# Designing a minibinder against phosphoglycolate phosphatase

The target is a phosphoglycolate phosphatase from Bacillota, or possibly one domain of it. The binding site spans several of its strands, neighboring loops and a group of helices.

Target sequence: MDMKEFMSQYFKVLTKKFKEIVPPDQMKKSLLAATGAMIHNSRPGKTNQEVFMETFVPLVNRPAAELTPLFDYFYTHEYKELRSYTTPDPVAGKVVGKLAGHGYRLVLATNPVFPYKAIMERMRWAGVDSFPWELVTAYEDSHYCKPNPCYYDEILRKIGLPGHRVLMVGNDTTMDLIASSLGIKTFLVTDYLIDKGDSTWQPDFKGRLHELLNYLNID

Starting binder, 66 residues: MELLFLDIINQNGDPKFSESTYLLAFYLYGIKTLQGEEAYEAALAKLTPEEQENVREFIEEVEEDS

In silico complex, binder last:
């Protein structure tokens, strides 16, 4: 997927949905600032959604009761139109299917800056929505964002496991390798690797996504 | 190994325009909007030169896009 094109269309469709109550420029800027506040938040006690809305409501000067239905409608309907800007790779579904078939417990550890409905739709686009996910991190229930290690600690508490029993599989050195700070093992995916050269953490393993199965002695 | 955390639904492409690049720009834009220009410049200065370029380009596009 071209992330620049996806994000451009995302903002275009979303600002159009709110056009009658929030000017498009104000909407875009307010979305960005409120998302920034959510990512910056390091204090417990509020979900990412609550932090977003506390920032967003004053910026757009509209009551939450007017905004929430429009967000819900957008993520239920118009968000699906963005699938045409994605290029899903069938490897993800094949790998996850084998992991589930071998009895591994599964958490979808995507950075929880979007609503659950959006994450579910992205899972459908990637062909992984039908597997037995124990937890899917989304902004309604997460209190932290990557690369804050509290994001990973929160998941460990929810699933009731120590870090050394968990393997983090991700393609972003900045966002994903920080899981090692909690004793979590890491597999750095080299398919479309994101490496800004700023991480001091080294992966325990590194390879293409399908090679994860070899590491786990599956197949 | 009992459980896997999987971040595998990310959209792949040019690293300059990755999800993490956008989230970094959102983070800096939030600082700029909520804490002001001085705080923004201080936070920006802590980034790598490439990150600074990406964030500045993004913010210029946002502020020019009326």
């Amino acid at each position: 997927m071209d992330m620049k094109e996806f994000m451009s269309q995302y903002f275009k469709v979303l600002t159009k949905k709110f056009k009658e109550i929030v000017p498009p420029d104000q909407m875009k800027k307010s979305l960005l600032a409120a998302t920034g506040a959510m990512i910056h938040n390091s204090r417990p006690g509020k979900t990412n959604q609550e932090v977003f809305m506390e920032t967003f409501v004053p910026l757009v000067n509209r009551p939450a009761a007017e905004l929430t239905p429009l967000f819900d409608y957008f993520y239920t309907h118009e968000y699906k139109e963005l699938r045409s800007y994605t290029t899903p790779d069938p490897v993800a579904g094949k790998v996850v299917g084998k992991l589930a078939g071998h009895g591994y417990r599964l958490v979808l550890a995507t950075n929880p800056v979007f609503p659950y409905k959006a994450i579910m739709e992205r899972m459908r686009w990637a062909g992984v929505d039908s597997f037995p996910w124990e937890l899917v991190t989304a902004y309604e229930d997460s209190h932290y964002c990557k690369p804050n290690p509290c994001y990973y600690d929160e998941i460990l508490r929810k699933i009731g496991l120590p870090g050394h029993r968990v393997l983090m599989v991700g393609n972003d050195t900045t966002m994903d390798l920080i899981a090692s700070s909690l004793g979590i093992k890491t597999f750095l995916v080299t398919d479309y690797l994101i490496d800004k050269g700023d991480s001091t953490w080294q992966p325990d393993f590194k390879g293409r996504l399908h090679e994860l199965l070899n590491y786990l002695n599956i197949d | 190994m009992e459980l896997l955390f999987l971040d595998i639904i990310n959209q792949n492409g040019d690293p300059k325009f990755s999800e993490s690049t956008y989230l970094l720009a959102f983070y800096l834009y939030g600082i700029k909007t909520l804490q002001g220009e001085e705080a923004y410049e201080a936070a920006l200065a802590k980034l790598t030169p490439e990150e600074q370029e990406n964030v500045r380009e993004f913010i210029e596009e946002v502020e020019e896009d009326s």

All structures and outcomes are computed rather than measured, with each effect judged by comparing predicted interfaces. Each candidate is made from the incumbent, the best design so far, and its mutations are carried forward only if it scores above that design.

## The first helix and the loop before it

Q: What happens with Tyr29→Asp, in the binder's first helix?

A: Predicted binding is reduced. Tyr29 lies against target Lys29, Leu32 and Ala33, whereas Asp reaches only Leu32 and forms no salt bridge with the lysine. A short, charged side chain probably covers this helical surface less well than a broad ring.

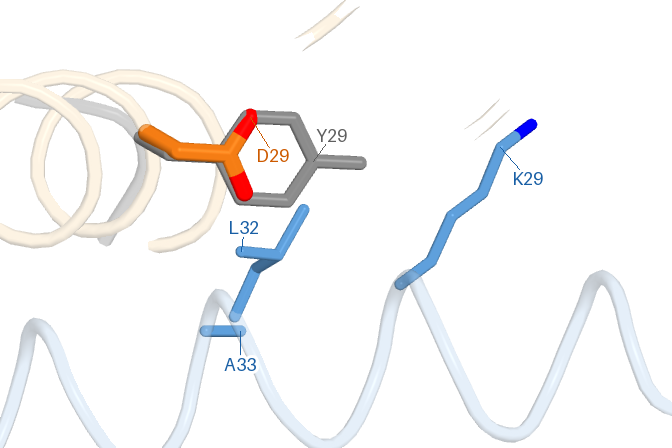
Tyr29→Asp, with the old side chain in gray, the new one in orange, and target Lys29, Leu32 and Ala33 in blue. Dashes in these pictures mark polar contacts in a single prediction; the description keeps to bonds found in a majority of the models.

Q: How does Tyr29→Leu fare at the same position?

A: It also scores below the incumbent. Leucine is hydrophobic, yet it too touches only target Leu32. Taken together, these candidates suggest that tyrosine's size and reach matter beyond simple hydrophobicity.

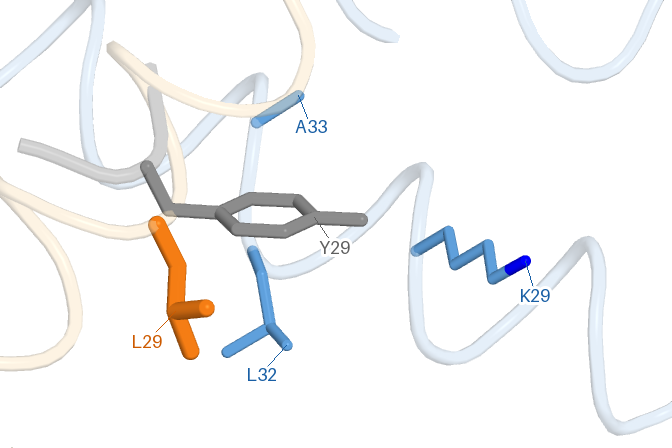
Tyr29→Leu beside target Lys29, Leu32 and Ala33.

Q: What follows from Ile8→Leu, in the loop after the binder's strand?

A: Predicted binding is essentially unchanged, so Ile8 stays. Either isomer rests against target Leu209, and this nonpolar contact seems indifferent to where the side chain branches.

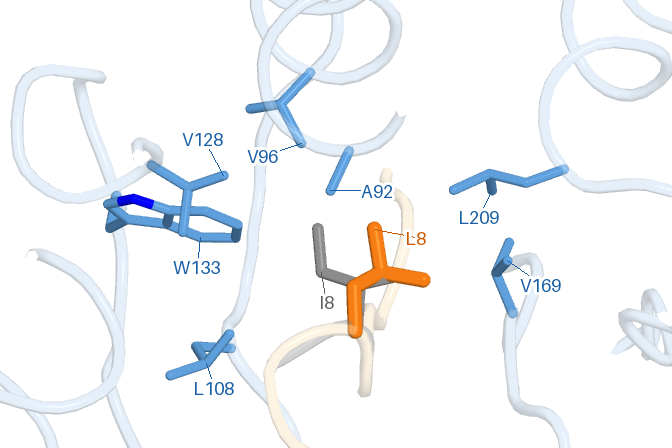
Ile8→Leu among target Leu108, Trp133, Val169 and Leu209.

## The strand and its flanking regions

Q: What is the effect of combining Leu3→Ile in the strand, Asn10→Phe in the loop and Tyr29→Asp?

A: Predicted binding is greatly reduced. In the incumbent, Leu3 pairs with the target backbone at Arg165 and Leu167, and Asn10 hydrogen-bonds to target Arg122, which a phenylalanine side chain cannot do. The candidate cannot be placed reliably on the target, so its contacts are unknown. Tyr29→Asp is unfavorable alone, but the further loss cannot be assigned to a particular mutation.

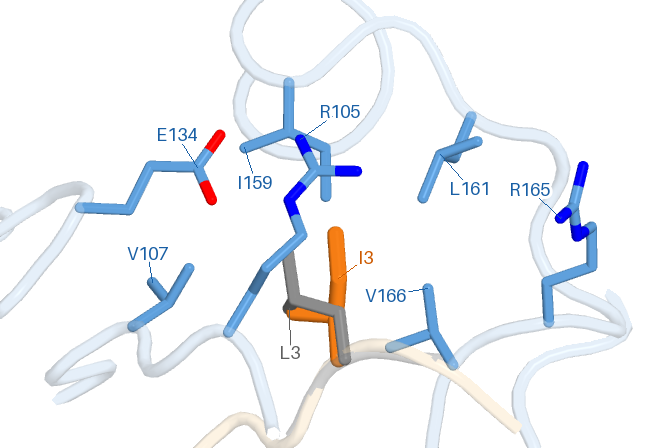
Leu3→Ile with target Arg105, Val107, Ile159 and Leu161.

Q: Where does Phe5→Asp, in the binder's strand, leave the design?

A: The candidate scores below the incumbent. Phe5 fills a hydrophobic pocket that includes target Val107, Tyr152, Ile155, Val166 and Met168. With Asp the binder shifts, and the new side chain forms a salt bridge with target Lys146 while sitting near the like-charged Asp176. Burying a carboxylate in the pocket is probably too costly, and the salt bridge does not appear to compensate.

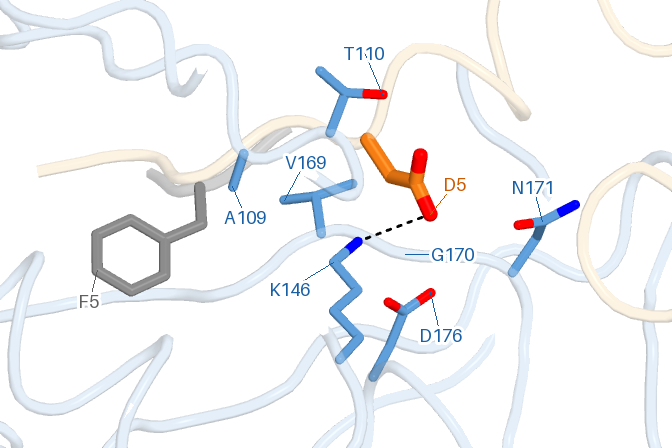
Phe5→Asp near target Lys146, Val169 and Asp176, with the old binder overlaid on the new pose.

## The helices and the connecting loop

Q: How do Leu34→Asn in the first helix and Glu51→Ser in the third perform together?

A: They reduce predicted binding. Leu34 touches target Ala37 and Thr55, while Asn finds no lasting partner. Ser51 keeps the contact with target Lys196 and removes a negative charge near Asp198. Lost hydrophobic packing is a plausible cause, although neither mutation is tested alone.

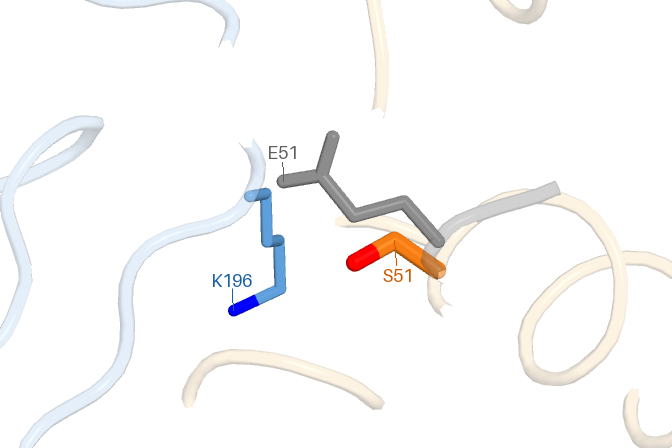
Glu51→Ser beside target Lys196, with the old binder superimposed on the new pose.

Q: What comes of Gln11→Leu in the loop, Phe26→Arg in the first helix and Glu51→Asp?

A: This candidate scores far below the incumbent. Phe26 nestles among target Met7, Phe11, Leu32 and Thr35, of which Arg retains only Thr35. Leu11 gains a contact with target Asn171, where Gln had only glancing contacts elsewhere, and Asp51 gains a salt bridge with target Lys196. Suspicion therefore falls on placing a charge in the nonpolar patch, though the combination cannot prove it.

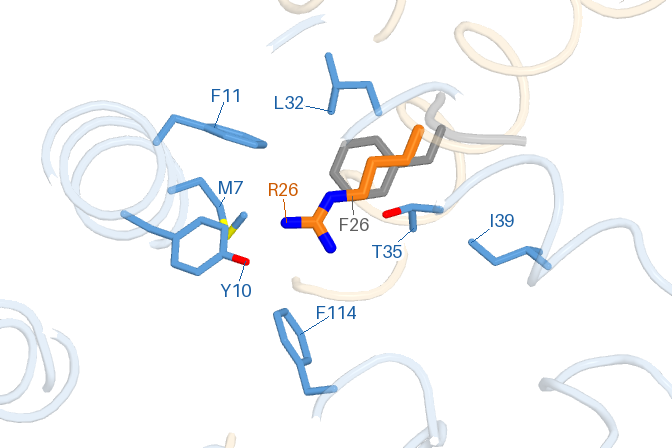
Phe26→Arg among target Met7, Phe11, Leu32 and Thr35.

Q: How does the design respond to Asn12→Trp and Pro15→Val in the loop, plus Gly30→Ile in the first helix?

A: Predicted binding is sharply reduced. In the incumbent, Asn12 makes a backbone hydrogen bond with target Met1 and touches Tyr192, Pro15 grazes target Leu193, and Gly30 skims target Ala33 and Gly36. No dependable arrangement emerges for the candidate. Added bulk or altered loop geometry could be responsible, but there are no new contacts to check.

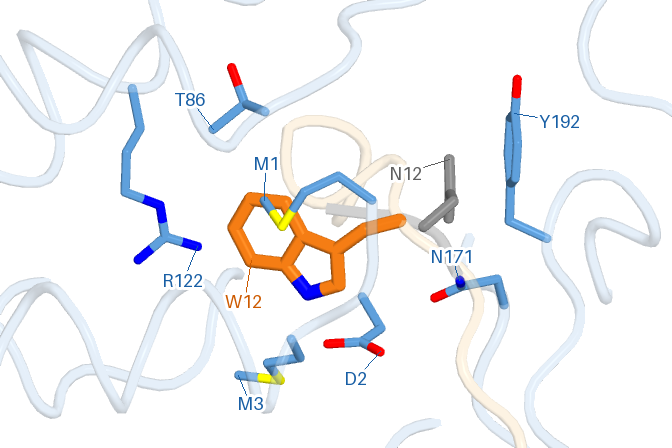
Asn12→Trp with target Met1, Met3, Asn171 and Tyr192.

Q: What do Leu23→Ile and Phe26→Tyr do in the first helix?

A: They leave predicted binding about the same and are not kept. Residue 23 stays on target Ile39 and trades Asn111 and Val113 for Met175. Tyr26 retains target Phe11, Leu32 and Thr35, exchanging Met7 for Ile39. As a pair, these conservative mutations seem to preserve comparable packing.

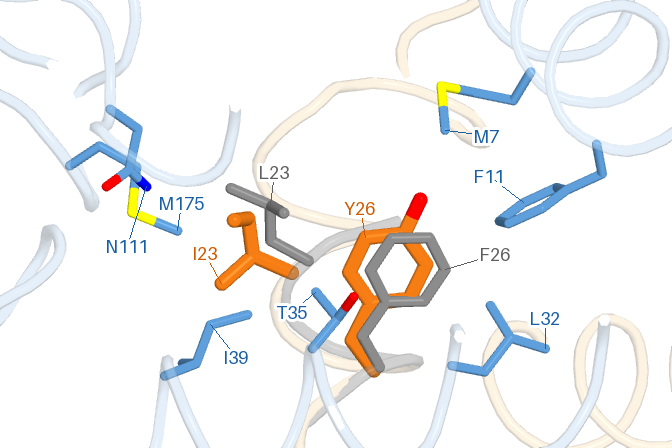
Phe26→Tyr and Leu23→Ile with target Phe11, Leu32, Ile39 and Met175.

## The strand's ends and the aromatic contacts

Q: What is the result of Leu3→Glu, near the start of the strand?

A: Predicted binding is roughly unchanged, and Leu3 remains. Glu keeps the backbone pairing and most of the packing, losing target Val166. It forms a salt bridge with target Arg105, but binder Glu2 loses its own bridge to that arginine, and the like-charged target Glu134 is close. These effects may cancel. Unlike position 5, position 3 tolerates an acidic residue.

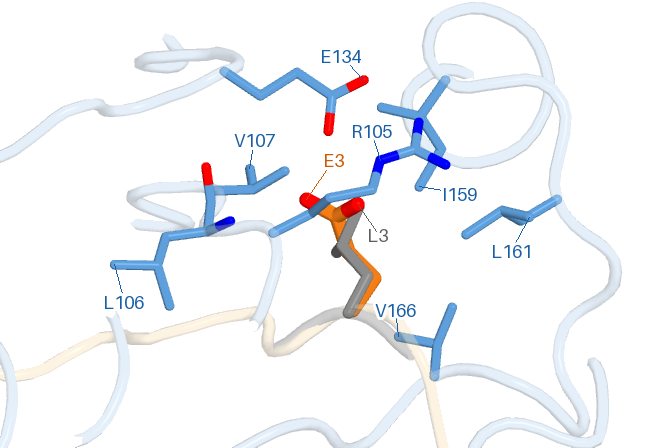
Leu3→Glu beside target Arg105, Leu106, Glu134 and Ile159.

Q: How does a candidate with Asp7→Asn, just past the strand, and Phe26→Trp compare?

A: It scores below the incumbent. Asn7 replaces a like-charge encounter with target Asp176 by a hydrogen bond, but gives up the Lys146 salt bridge and the Ala109 contact. Trp26 keeps the phenylalanine's partners and adds target Ile39. Either the missing charge or the larger ring could explain the loss.

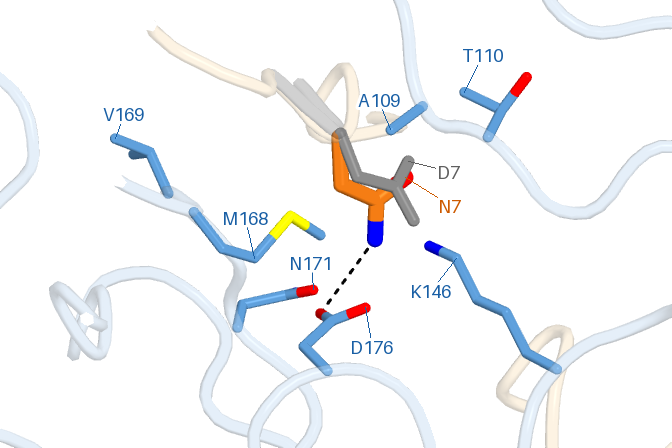
Asp7→Asn near target Ala109, Lys146, Val169 and Asp176.

Q: What does Phe17→Tyr do in the loop leading into the first helix?

A: Predicted binding is improved, and this candidate becomes the incumbent. Both rings lie against target Lys4, so the local contacts do not explain the gain. Binder Glu61 acquires a salt bridge with that lysine, but the same bridge appears in several lower-scoring candidates, making it a weak explanation.

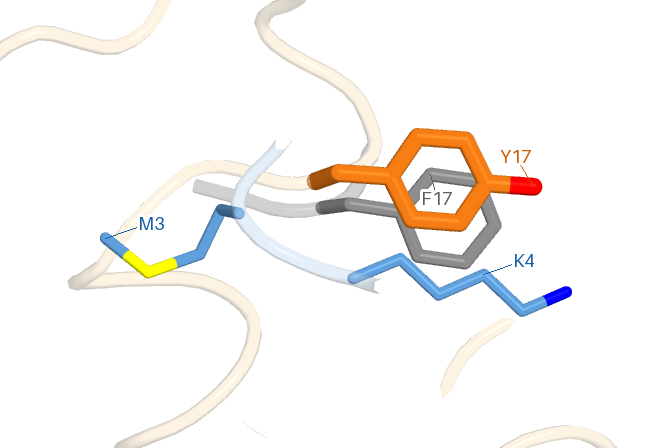
Phe17→Tyr next to target Met3 and Lys4.

Q: With Tyr17 in place, what follows from Asp7→Glu, Phe26→His and, in the third helix, Glu57→Ser?

A: The candidate scores far below the incumbent. Glu7 keeps the salt bridge with target Lys146 and adds a hydrogen bond to Thr110, while binder Ile8 and Ile9 rearrange their contacts. His26 holds target Leu32 and Thr35 but loses Met7 and Phe11. Residue 57 has no persistent target contact in either form. The smaller, more polar ring may pack poorly, and the disturbed loop may contribute too.

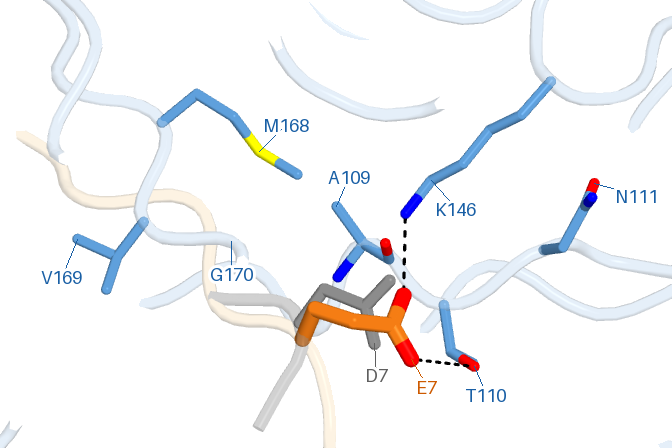
Asp7→Glu with target Ala109, Thr110, Lys146 and Val169.

Q: What happens when the strand takes Leu3→Val and Phe5→Leu, alongside Glu51→Gln?

A: The combination improves predicted binding, and all three mutations join the incumbent. Both strand residues keep their backbone pairing while touching less of the target. Val3 still meets target Arg105, Ile159 and Leu161, and Leu5 still occupies the pocket of Val107, Tyr152, Ile155, Val166 and Met168. Gln51 only brushes target Lys196 and Asp198, giving up the Lys196 salt bridge that Glu makes in the preceding incumbent.

Smaller hydrophobic side chains may seat the strand more comfortably, or neutrality may suit the vicinity of target Asp198. No mutation can be credited individually.

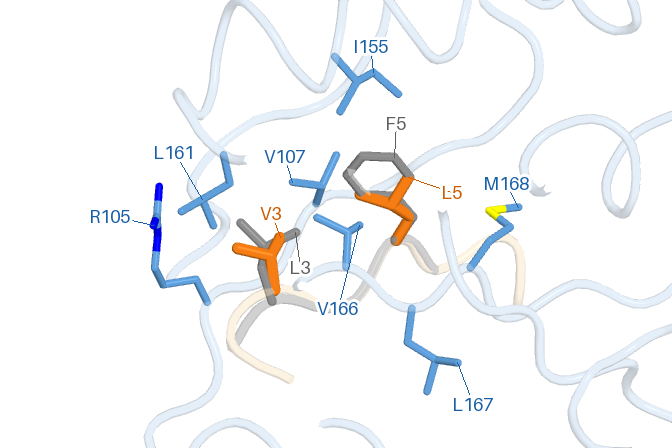
Phe5→Leu and Leu3→Val against target Arg105, Val107, Ile155 and Met168.

## Contacts with the target's N-terminal region

Q: How does Tyr27→Phe, in the first helix, affect the design?

A: It scores about level with the incumbent, so Tyr27 stays. Both rings contact target Ile39 and His40, suggesting that the hydroxyl contributes little here.

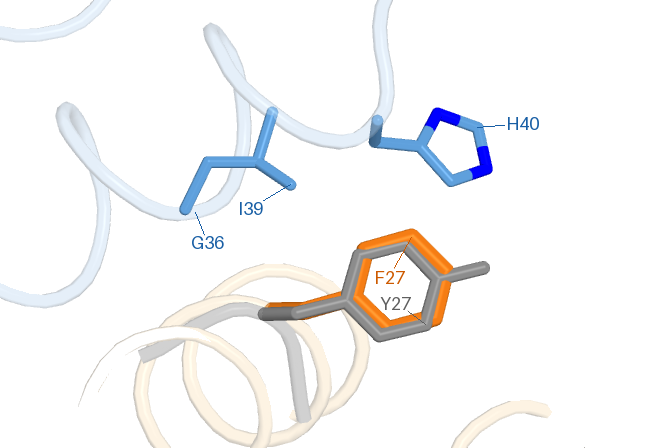
Tyr27→Phe beside target Gly36, Ile39 and His40.

Q: What results from Asn12→Ser in the loop and Asp65→Glu in the third helix?

A: This candidate scores above the incumbent and replaces it. In the preceding incumbent, Asn12 only grazes target Met1, Asp2 and Tyr192, whereas Ser12 settles against Met3. Glu65 preserves aspartate's salt bridge with target Lys28. A smaller residue may let the loop fit more closely, or a longer acid may reach the lysine more easily, but the two effects cannot be separated.

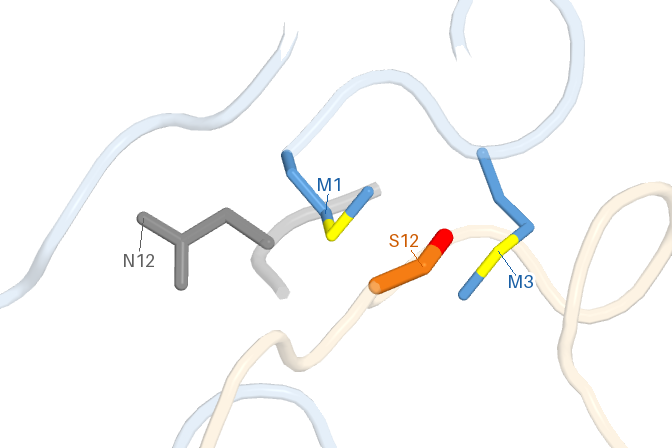
Asn12→Ser near target Met1 and Met3, with the old binder overlaid on the new pose.

## The whole interface

The best design carries Leu3→Val, Phe5→Leu, Asn12→Ser, Phe17→Tyr, Glu51→Gln and Asp65→Glu. Its predicted binding is greatly improved over the start, and its interface is modelled with confidence.

Final sequence: MEVLLLDIINQSGDPKYSESTYLLAFYLYGIKTLQGEEAYEAALAKLTPEQQENVREFIEEVEEES

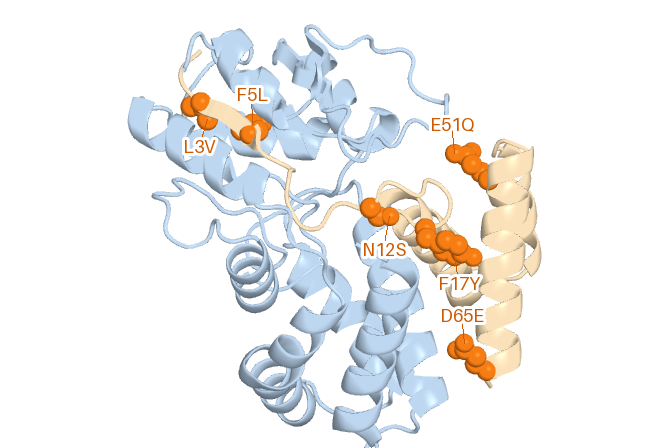
The final complex, with the target in pale blue, the binder in pale orange and side chains that differ from the start as orange spheres.

The predictions favor a binder whose residues 2 to 7 pair backbone to backbone with the target, between its segments around Val107 and Leu167. Binder Leu4, Leu5 and Leu6 supply hydrophobic packing. Position 5 suits a nonpolar side chain, with leucine sufficient, while position 3 is more permissive and position 8 accepts isoleucine or leucine. Asp7, facing target Lys146, is the safest choice, although its replacements appear only in combinations.

Against the target's helices, the predictions favor aromatic rings on the binder: Phe or possibly Tyr at 26, either at 27, and Tyr at 29. Tyr17 is the only improvement isolated to one mutation. A small Ser12, neutral Gln51 and acidic Glu65 are supported only as parts of combinations, as are Val3 and Leu5.

The clearest things to avoid are aspartate at position 5 and smaller, nonaromatic residues at 29. With less certainty, the predictions also disfavor Arg or His at 26, a polar replacement for Leu34, and added bulk at positions 12 and 30.